Biochemist: A leucine flanked by small alanines stands out on a helix of our target, a YpoC-like domain-containing protein from Bacillales.

The target sequence is: MNIDAITKEKIDEWFAEWALLEAQIHAAHQARNGKAKGLMEEAIRLFERLVNEAGEEVLPINGVERLTFIKTKPGQYACYRQIDELFKETKKRTARLRLQATKR

The starting nanobody is: EVQLVESGGRLVRTGGSLRLSCAASGRTFNIINTGWFRQAPGKEREVVAAIYGEDDDTWHADFVKGRFTISRDNAKNTVYLQMNSLKPEDTAVYYCAARQLLGDGSIEFYWGQGTQVTVSS

The predicted pose of the binder on its target:
């Protein structure tokens, strides 16, 4: 699907779902309870679903390579930081692409 | 299917307190986390606090730390947001949202309808 077919409400739901999951991953790392890896695997699936539905144009610079690295050690704190950056950059790109689509 | 209904929003003065409630109804098994979001006029909806897991792990955004507290009553399927030391900047529609694990392993996301909180000078 491309960005023109996705409602703003659906996009907002994706990033709200990430907001809840990100808070949980943050808490897992702070507690050092070993739960971060499973939560990160869920975050990866959420990100992939987002890109599949919105289209690859929403991917940030080198997004495929960055996600591939994250998948190698998803329990690492550095990978949590990197996927958080991917979500933030993707949100900005999605908003820009939607604005461009509405001007057409 | 899950329905979330917020309540408790009203007009209060600066420095006042409110408790918001988010009651879940319907097929409410396996709700895995719940959060409070807010949306001020002209702004994006932003996460305020979240509660998750059987351990009652919680998270609060920095802009509400020390003032807001999320909590849960599992017997009533209700999540609360206790808001203290309210400021005009806290004026917003407050929404709860929840993630539910379904029997097929998929996760569904639900919003409530929102409740208005207005903090006057």
């Amino acid at each position: 699907m491309n960005i023109d077919a996705i409602t703003k409400e659906k996009i907002d739901e994706w990033f709200a779902e990430w907001a809840l999951l990100e808070a949980q991953i943050h808490a897992a790392h702070q507690a050092r309870n070993g739960k971060a890896k499973g939560l990160m695997e869920e975050a990866i699936r959420l990100f992939e679903r987002l890109v599949n539905e919105a289209g690859e144009e929403v991917l940030p610079i080198n997004g495929v390579e960055r996600l591939t690295f994250i998948k190698t050690k998803p329990g690492q704190y550095a990978c949590y930081r990197q996927i958080d950056e991917l979500f933030k950059e993707t949100k900005k790109r999605t908003a820009r692409l939607r604005l461009q689509a509405t001007k057409r | 299917e899950v329905q979330l209904v917020e309540s408790g929003g009203r007009l209060v003065r600066t420095g006042g307190s409110l408790r918001l409630s988010c009651a879940a109804s319907g097929r409410t098994f396996n709700i895995i986390n719940t959060g409070w979001f807010r949306q001020a006029p002209g702004k994006e909806r932003e996460v305020v606090a979240a509660i998750y897991g059987e351990d009652d792990d919680t998270w609060h955004a920095d802009f509400v730390k020390g003032r807001f507290t999320i909590s849960r009553d599992n017997a009533k399927n209700t999540v609360y947001l206790q808001m203290n030391s309210l400021k005009p900047e806290d004026t917003a529609v407050y929404y709860c949202a929840a993630r539910q694990l379904l029997g097929d392993g998929s996760i569904e996301f639900y919003w409530g309808q929102g409740t208005q909180v207005t903090v006057s000078s």

How do they meet?

Structural biologist: That leucine, target Leu20, touches binder Phe37 in the framework and Arg99 and Phe109 in the CDR3 loop, while CDR1 and CDR2 reach target Gln24. Every structure and binding effect here is computed, not measured.

Biochemist: In the model, do the binder edits Ala50Pro, Arg99Lys and Phe109Leu tighten or loosen the complex?

Structural biologist: They loosen it greatly, leaving no reliable pose. Arg99 originally forms salt bridges with target Glu17 and Glu42, and Phe109 lies along the helix. Disturbing either could matter, as could proline in CDR2.

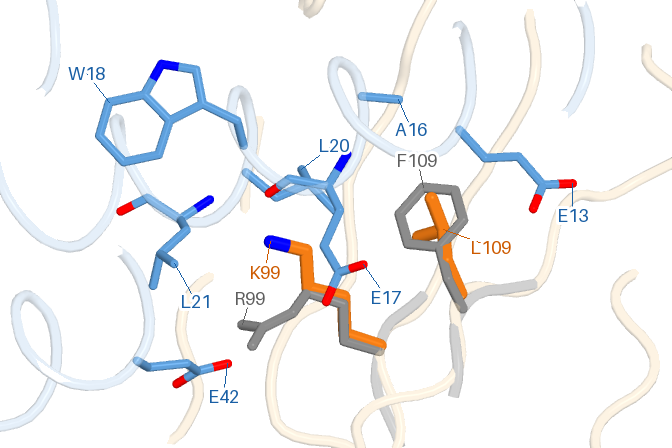
Arg99Lys and Phe109Leu overlaid on the earlier pose, with old side chains gray, new ones orange and target residues, including Glu17 and Leu20, blue. The close-ups each come from a single predicted structure, whose polar contacts are dashed; the text goes by what most predictions agree on, which may be fewer bonds.

Biochemist: Are Asn33Met, Tyr52Trp and Trp59Tyr beneficial, detrimental or neutral?

Structural biologist: Strongly detrimental in the prediction, with no dependable placement. In CDR1, methionine is a poor substitute for asparagine's hydrogen bond to target Gln24, but both CDR2 rings against target Ala23 change too.

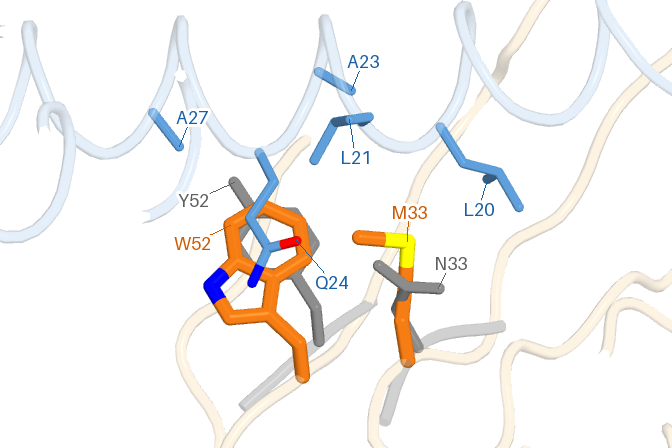
Tyr52Trp and Asn33Met near target Ala23 and Gln24.

Biochemist: Do Tyr52His and Glu108Lys help or hurt?

Structural biologist: They help predicted binding, making this the running best. The smaller ring keeps target Gln24 and leaves Ala23. Binder Asn33 gains a hydrogen bond to target Leu20's backbone, and Trp59 reaches target His26. Position 108 in CDR3 has no lasting contact either way, though its contribution isn't isolated.

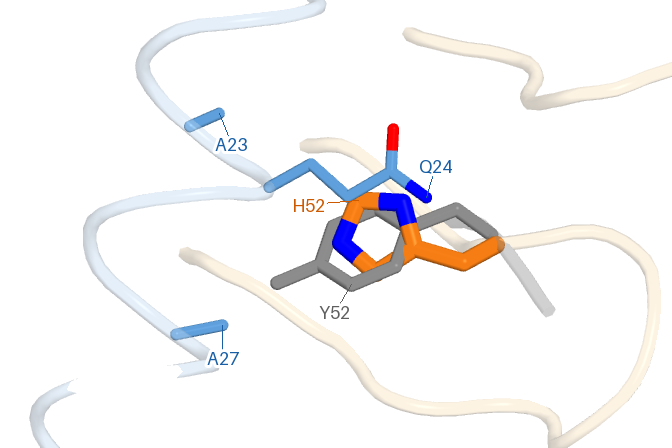
Tyr52His beside target Ala23, Gln24 and Ala27.

Biochemist: What happens to binding if we add Ile32Thr and Gln100Ala?

Structural biologist: It improves greatly in the model, so both carry forward. Neither new residue, in CDR1 and CDR3 respectively, holds the target, suggesting an indirect effect on loop shape. Binder Asn33, Ala50 and Asp55 now rest against target Leu20, Gln24 and Lys35, although the backbone hydrogen bond and some Phe37 packing disappear.

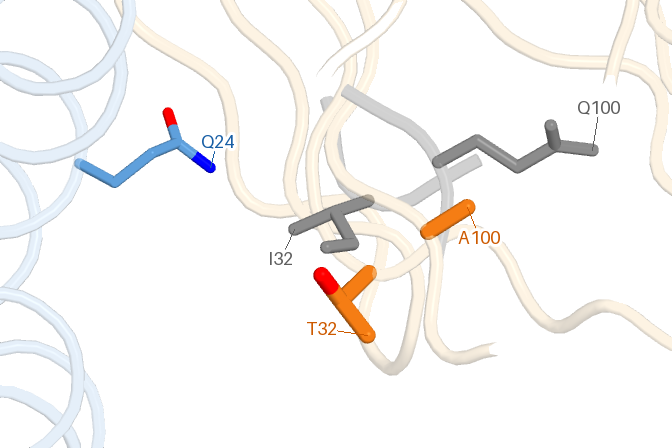
Ile32Thr and Gln100Ala with target Gln24.

Biochemist: Do Asp55Glu and Trp59Pro, both in CDR2, tighten or loosen the modelled complex?

Structural biologist: They loosen it. Glutamate preserves the salt bridge to target Lys35, whereas proline loses tryptophan's cover over target Ala23 and Ala27, which seems the likelier cost.

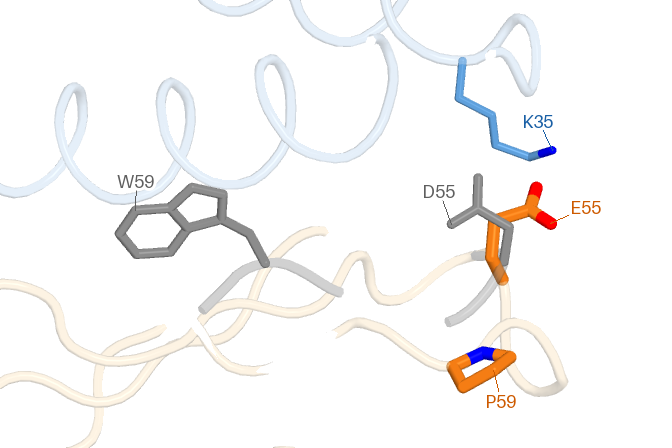
Trp59Pro and Asp55Glu with target Lys35, the old binder overlaid on the new pose.

Biochemist: How would you label Glu54Pro, Asp55Leu and Arg99Val?

Structural biologist: Detrimental, by prediction. Salt bridges to target Lys35, Glu17 and Glu42 go, perhaps with too little in return: leucine only grazes Lys35, and valine retains just the packing against Glu17. Position 54 in CDR2 stays off the interface.

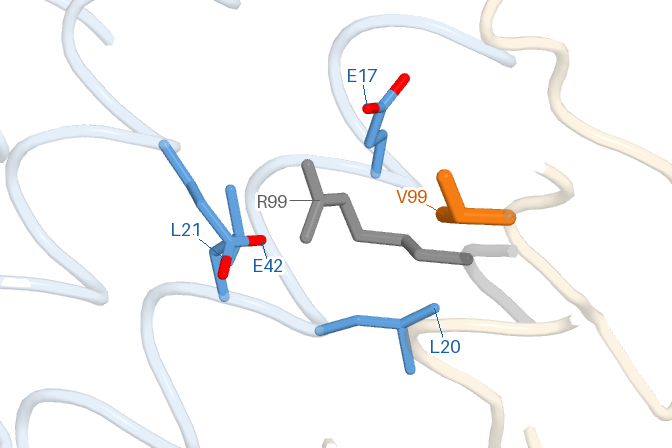
Arg99Val near target Glu17, Leu21 and Glu42.

Biochemist: Do Gly53Val, Arg99Val and Leu102Phe help or hurt?

Structural biologist: They hurt badly in the model, and the pose becomes uncertain. Valine cannot reproduce arginine's salt bridges. Gly53 in CDR2 and Leu102 in CDR3 have no stable target contacts to lose, but added bulk might reshape their loops.

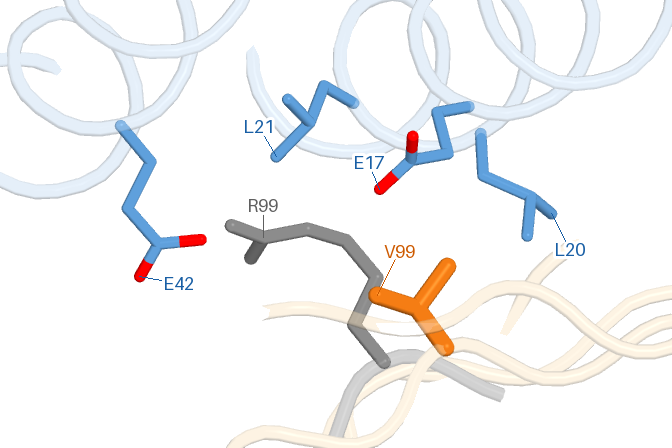
Arg99Val with target Glu17, Leu20 and Glu42.

Biochemist: What happens with Ile51Tyr, Arg99Asn and Phe109His?

Structural biologist: Predicted binding gets much weaker, without a trustworthy pose. Ile51 in CDR2 only brushes target Gln24 beforehand. Losing arginine's charge or putting a polar ring against target Ala16 could each contribute.

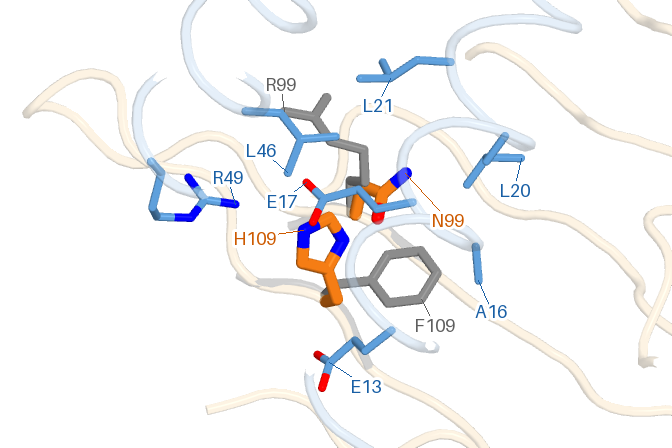
Arg99Asn and Phe109His overlaid on the earlier pose near target Ala16 and Glu17.

Biochemist: Do His52Tyr, Asp55Gly and Ile107Val make the computed complex tighter or looser?

Structural biologist: Looser. Tyrosine presses against target Gln24, Lys35 and Leu39, where histidine's contacts are now faint, but glycine gives up the Lys35 salt bridge. Position 107 in CDR3 remains marginal. The added packing apparently doesn't compensate.

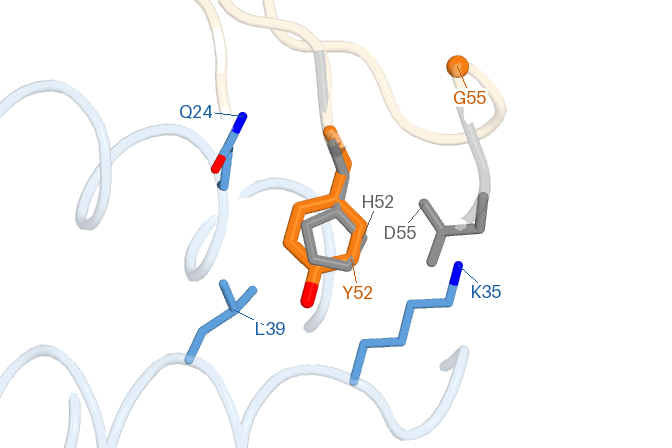
His52Tyr and Asp55Gly near target Gln24, Lys35 and Leu39.

Biochemist: Which label fits Arg99Gln with Phe109Tyr?

Structural biologist: Severely detrimental, as modelled, with no clear docking position. Glutamine removes the charge facing target Glu17 and Glu42, while tyrosine adds a hydroxyl to the ring lying on target Glu13, Ala16 and Glu17. Either might be responsible.

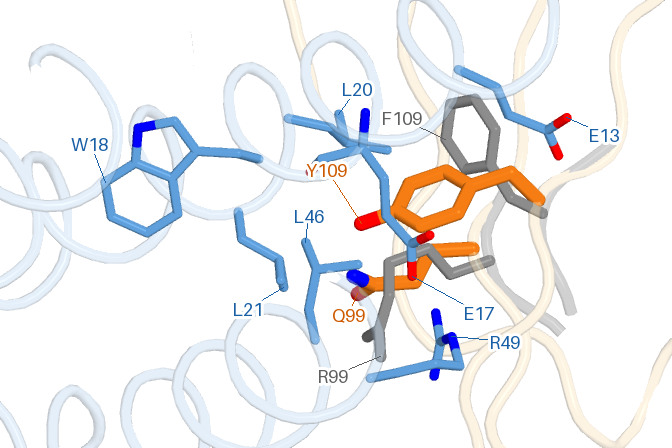
Phe109Tyr and Arg99Gln overlaid on the earlier pose near target Glu13 and Glu17.

Biochemist: Does Gly35Arg with Phe109Tyr help or hurt?

Structural biologist: It hurts predicted binding greatly, and no reliable pose emerges, even with Arg99 kept. Binder Gly35 in CDR1 skims target Leu20, so there may be no room for arginine, and the hydroxyl remains a suspect.

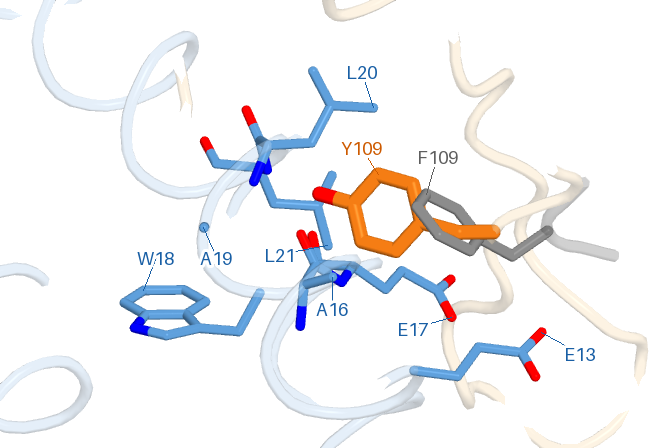
Phe109Tyr overlaid on the earlier pose near target Ala16 and Leu20.

Biochemist: What if we pair Ile51Tyr with Phe109Tyr?

Structural biologist: Computed binding again gets much weaker, with the placement unresolved. Burying a hydroxyl against the helix without a partner could be costly. Still, Phe109Tyr never appears alone, and the larger residue near target Gln24 might also interfere.

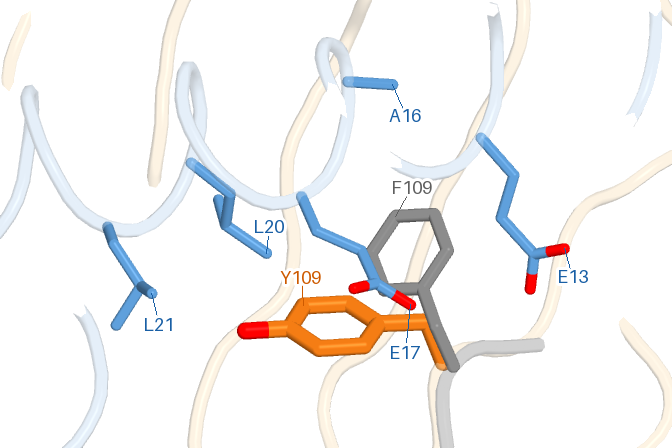
Phe109Tyr with target Glu13, Ala16 and Glu17.

Biochemist: In the model, do Asn33Leu, Ala50Phe and Asp57Ser tighten or loosen things?

Structural biologist: They loosen the complex considerably. Leucine keeps target Leu20, and phenylalanine extends from target Gln24 onto Leu20 and Ala23. But serine, in CDR2, loses a hydrogen bond to the target's own Asn33, and both positions 55 and 57 lose their salt bridges to target Lys35. Central bulk may push that loop away.

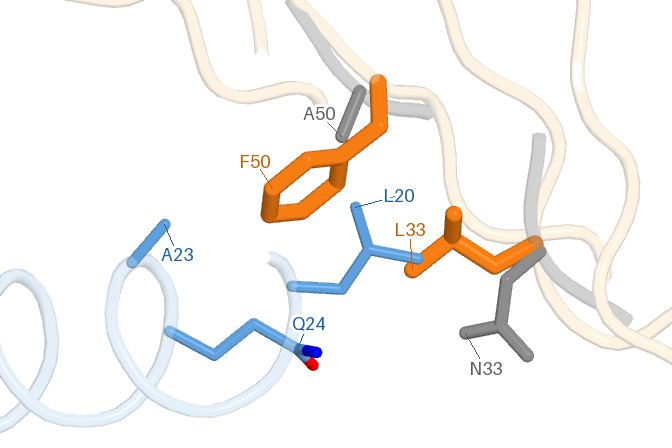
Asn33Leu and Ala50Phe near target Leu20, Ala23 and Gln24, the old binder overlaid on the new pose.

Biochemist: Are Asp57Val and Thr58Ile beneficial, detrimental or neutral?

Structural biologist: About neutral in the prediction, so neither is kept. Valine settles against target Gln24, Ala27, Ala28 and Lys35, plausibly offsetting the loss of aspartate's polar bonds and binder Asp55's salt bridge. Position 58 still just grazes target Ala27.

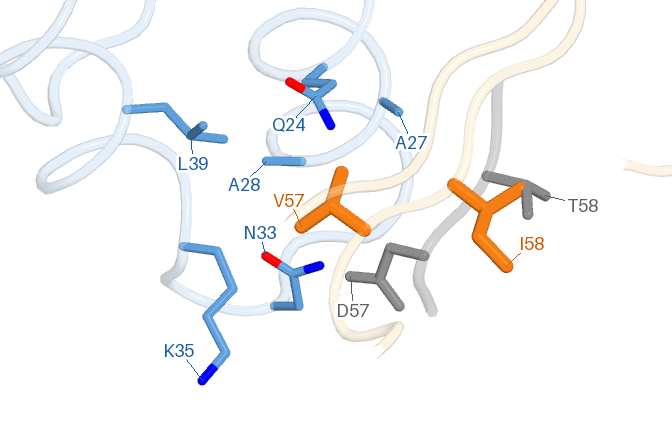
Asp57Val and Thr58Ile near target Gln24, Ala27 and Lys35.

Biochemist: Do Asp55Leu, Asp57Val and Arg99Val help or hurt?

Structural biologist: They help predicted binding, and this design becomes the running best despite surrendering their salt bridges. Leu55 lies against target Gly38 and Leu39, with a backbone hydrogen bond to Lys35. Val57 covers target Gln24, Lys35 and Leu39, and Val99 keeps target Glu17. Each edit appears earlier without a gain, so the combination seems to matter, perhaps because Leu55 and Val57 form a shared nonpolar patch.

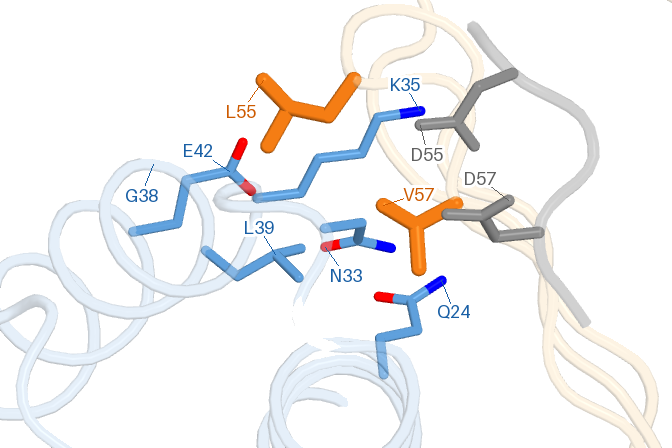
Asp57Val and Asp55Leu near target Lys35, Gly38 and Leu39.

Biochemist: What happens to binding with His52Gln and Asp56Tyr?

Structural biologist: It gets much weaker in the model, and the pose shifts. In the running best, His52 touches target Leu39 and hydrogen-bonds to Glu42; glutamine meets target Gln24 instead. Tyrosine loses Asp56's backbone hydrogen bond to target Lys35, and Leu55 slips off target Gly38 and Leu39.

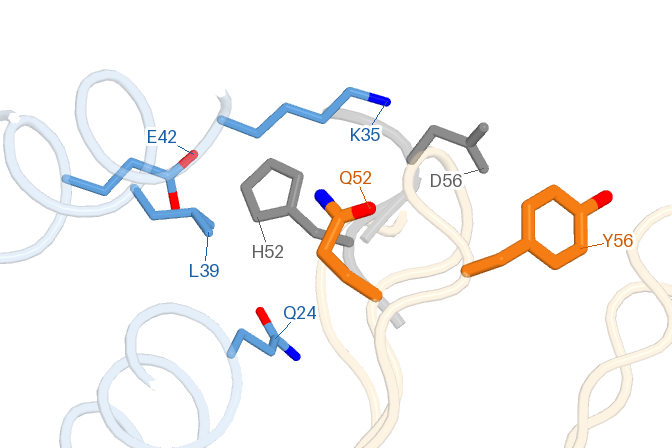
His52Gln and Asp56Tyr with target Gln24, Lys35 and Glu42.

Biochemist: Do Gly35Leu, His52Met and Val57Tyr tighten or loosen the predicted complex?

Structural biologist: They loosen it sharply, leaving no credible pose. Methionine cannot donate histidine's hydrogen bond to target Glu42, and the other edits may crowd target Leu20 and Leu39.

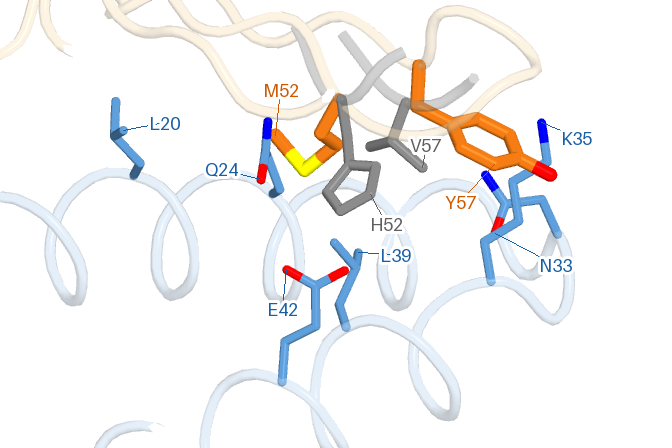
His52Met and Val57Tyr overlaid on the earlier pose near target Leu39 and Glu42.

Biochemist: What is your label for His52Tyr, Leu102Tyr and Ile107Val?

Structural biologist: Strongly detrimental, as computed, with the pose in doubt. Tyrosine may not fit histidine's place at target Glu42, and valine may fall short of target Arg49, which Ile107 touches. Binder Leu102 has no regular contact to explain anything.

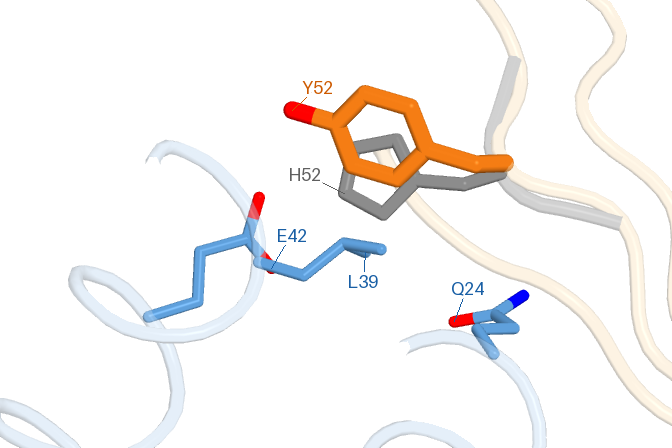
His52Tyr overlaid on the earlier pose near target Gln24, Leu39 and Glu42.

Biochemist: Do Thr34Val and Val57Leu help or hurt?

Structural biologist: They hurt modelled binding. Though larger, leucine only skims target Gln24, Lys35 and Leu39, suggesting that valine's shape fits better. In CDR1, position 34 and neighbouring Asn33 both lose touch with target Leu20, so the blame may be shared.

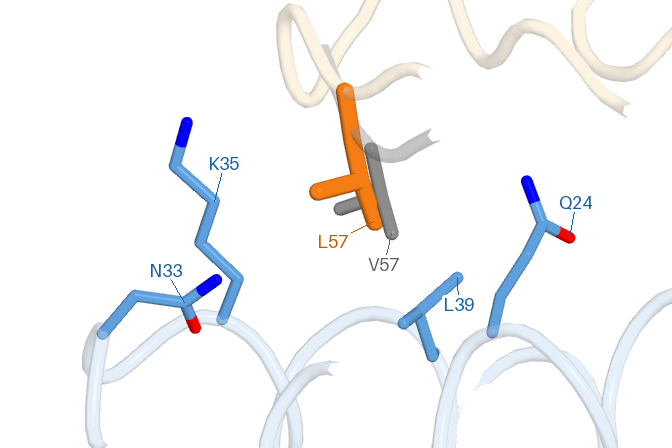
Val57Leu near target Gln24, Lys35 and Leu39.

Biochemist: Which design is best overall?

Structural biologist: The one carrying Ile32Thr, Tyr52His, Asp55Leu, Asp57Val, Arg99Val, Gln100Ala and Glu108Lys. It is predicted to bind far better than the start, with a confidently modelled interface.

Its sequence is: EVQLVESGGRLVRTGGSLRLSCAASGRTFNITNTGWFRQAPGKEREVVAAIHGELDVTWHADFVKGRFTISRDNAKNTVYLQMNSLKPEDTAVYYCAAVALLGDGSIKFYWGQGTQVTVSS

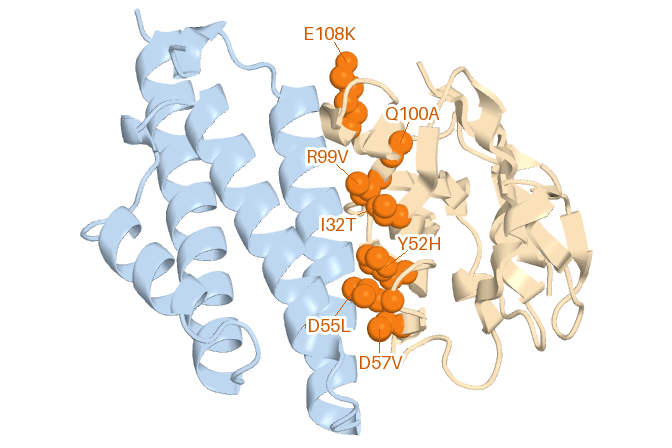
The whole final complex, with the target pale blue, the binder pale orange and side chains that differ from the start as orange spheres.

Biochemist: So what does this target want from a binder?

Structural biologist: The predictions favor aromatic cover along its alanine-rich helix: binder Phe37, Phe109 and Trp111 around target Ala16, and Trp59 over target Ala23 and Ala27. Between them they favor compact residues, with binder Asn33 touching target Leu20 and hydrogen-bonding to Gln24, and binder Gly35 and Ala50 staying small.

In CDR2, they favor His52 bonding to target Glu42, Asp56 making a backbone bond with target Lys35, and nonpolar Leu55 and Val57 together on target Leu39. In that setting, Val99 suffices at target Glu17, while Ile107 reaches target Arg49. The smaller pair Thr32 and Ala100 seems to help indirectly.

They argue against central bulk, proline in CDR2, replacing Phe109 or His52, and removing salt bridges without compensating packing. Because the edits always come in groups, each preference for a single residue remains an inference.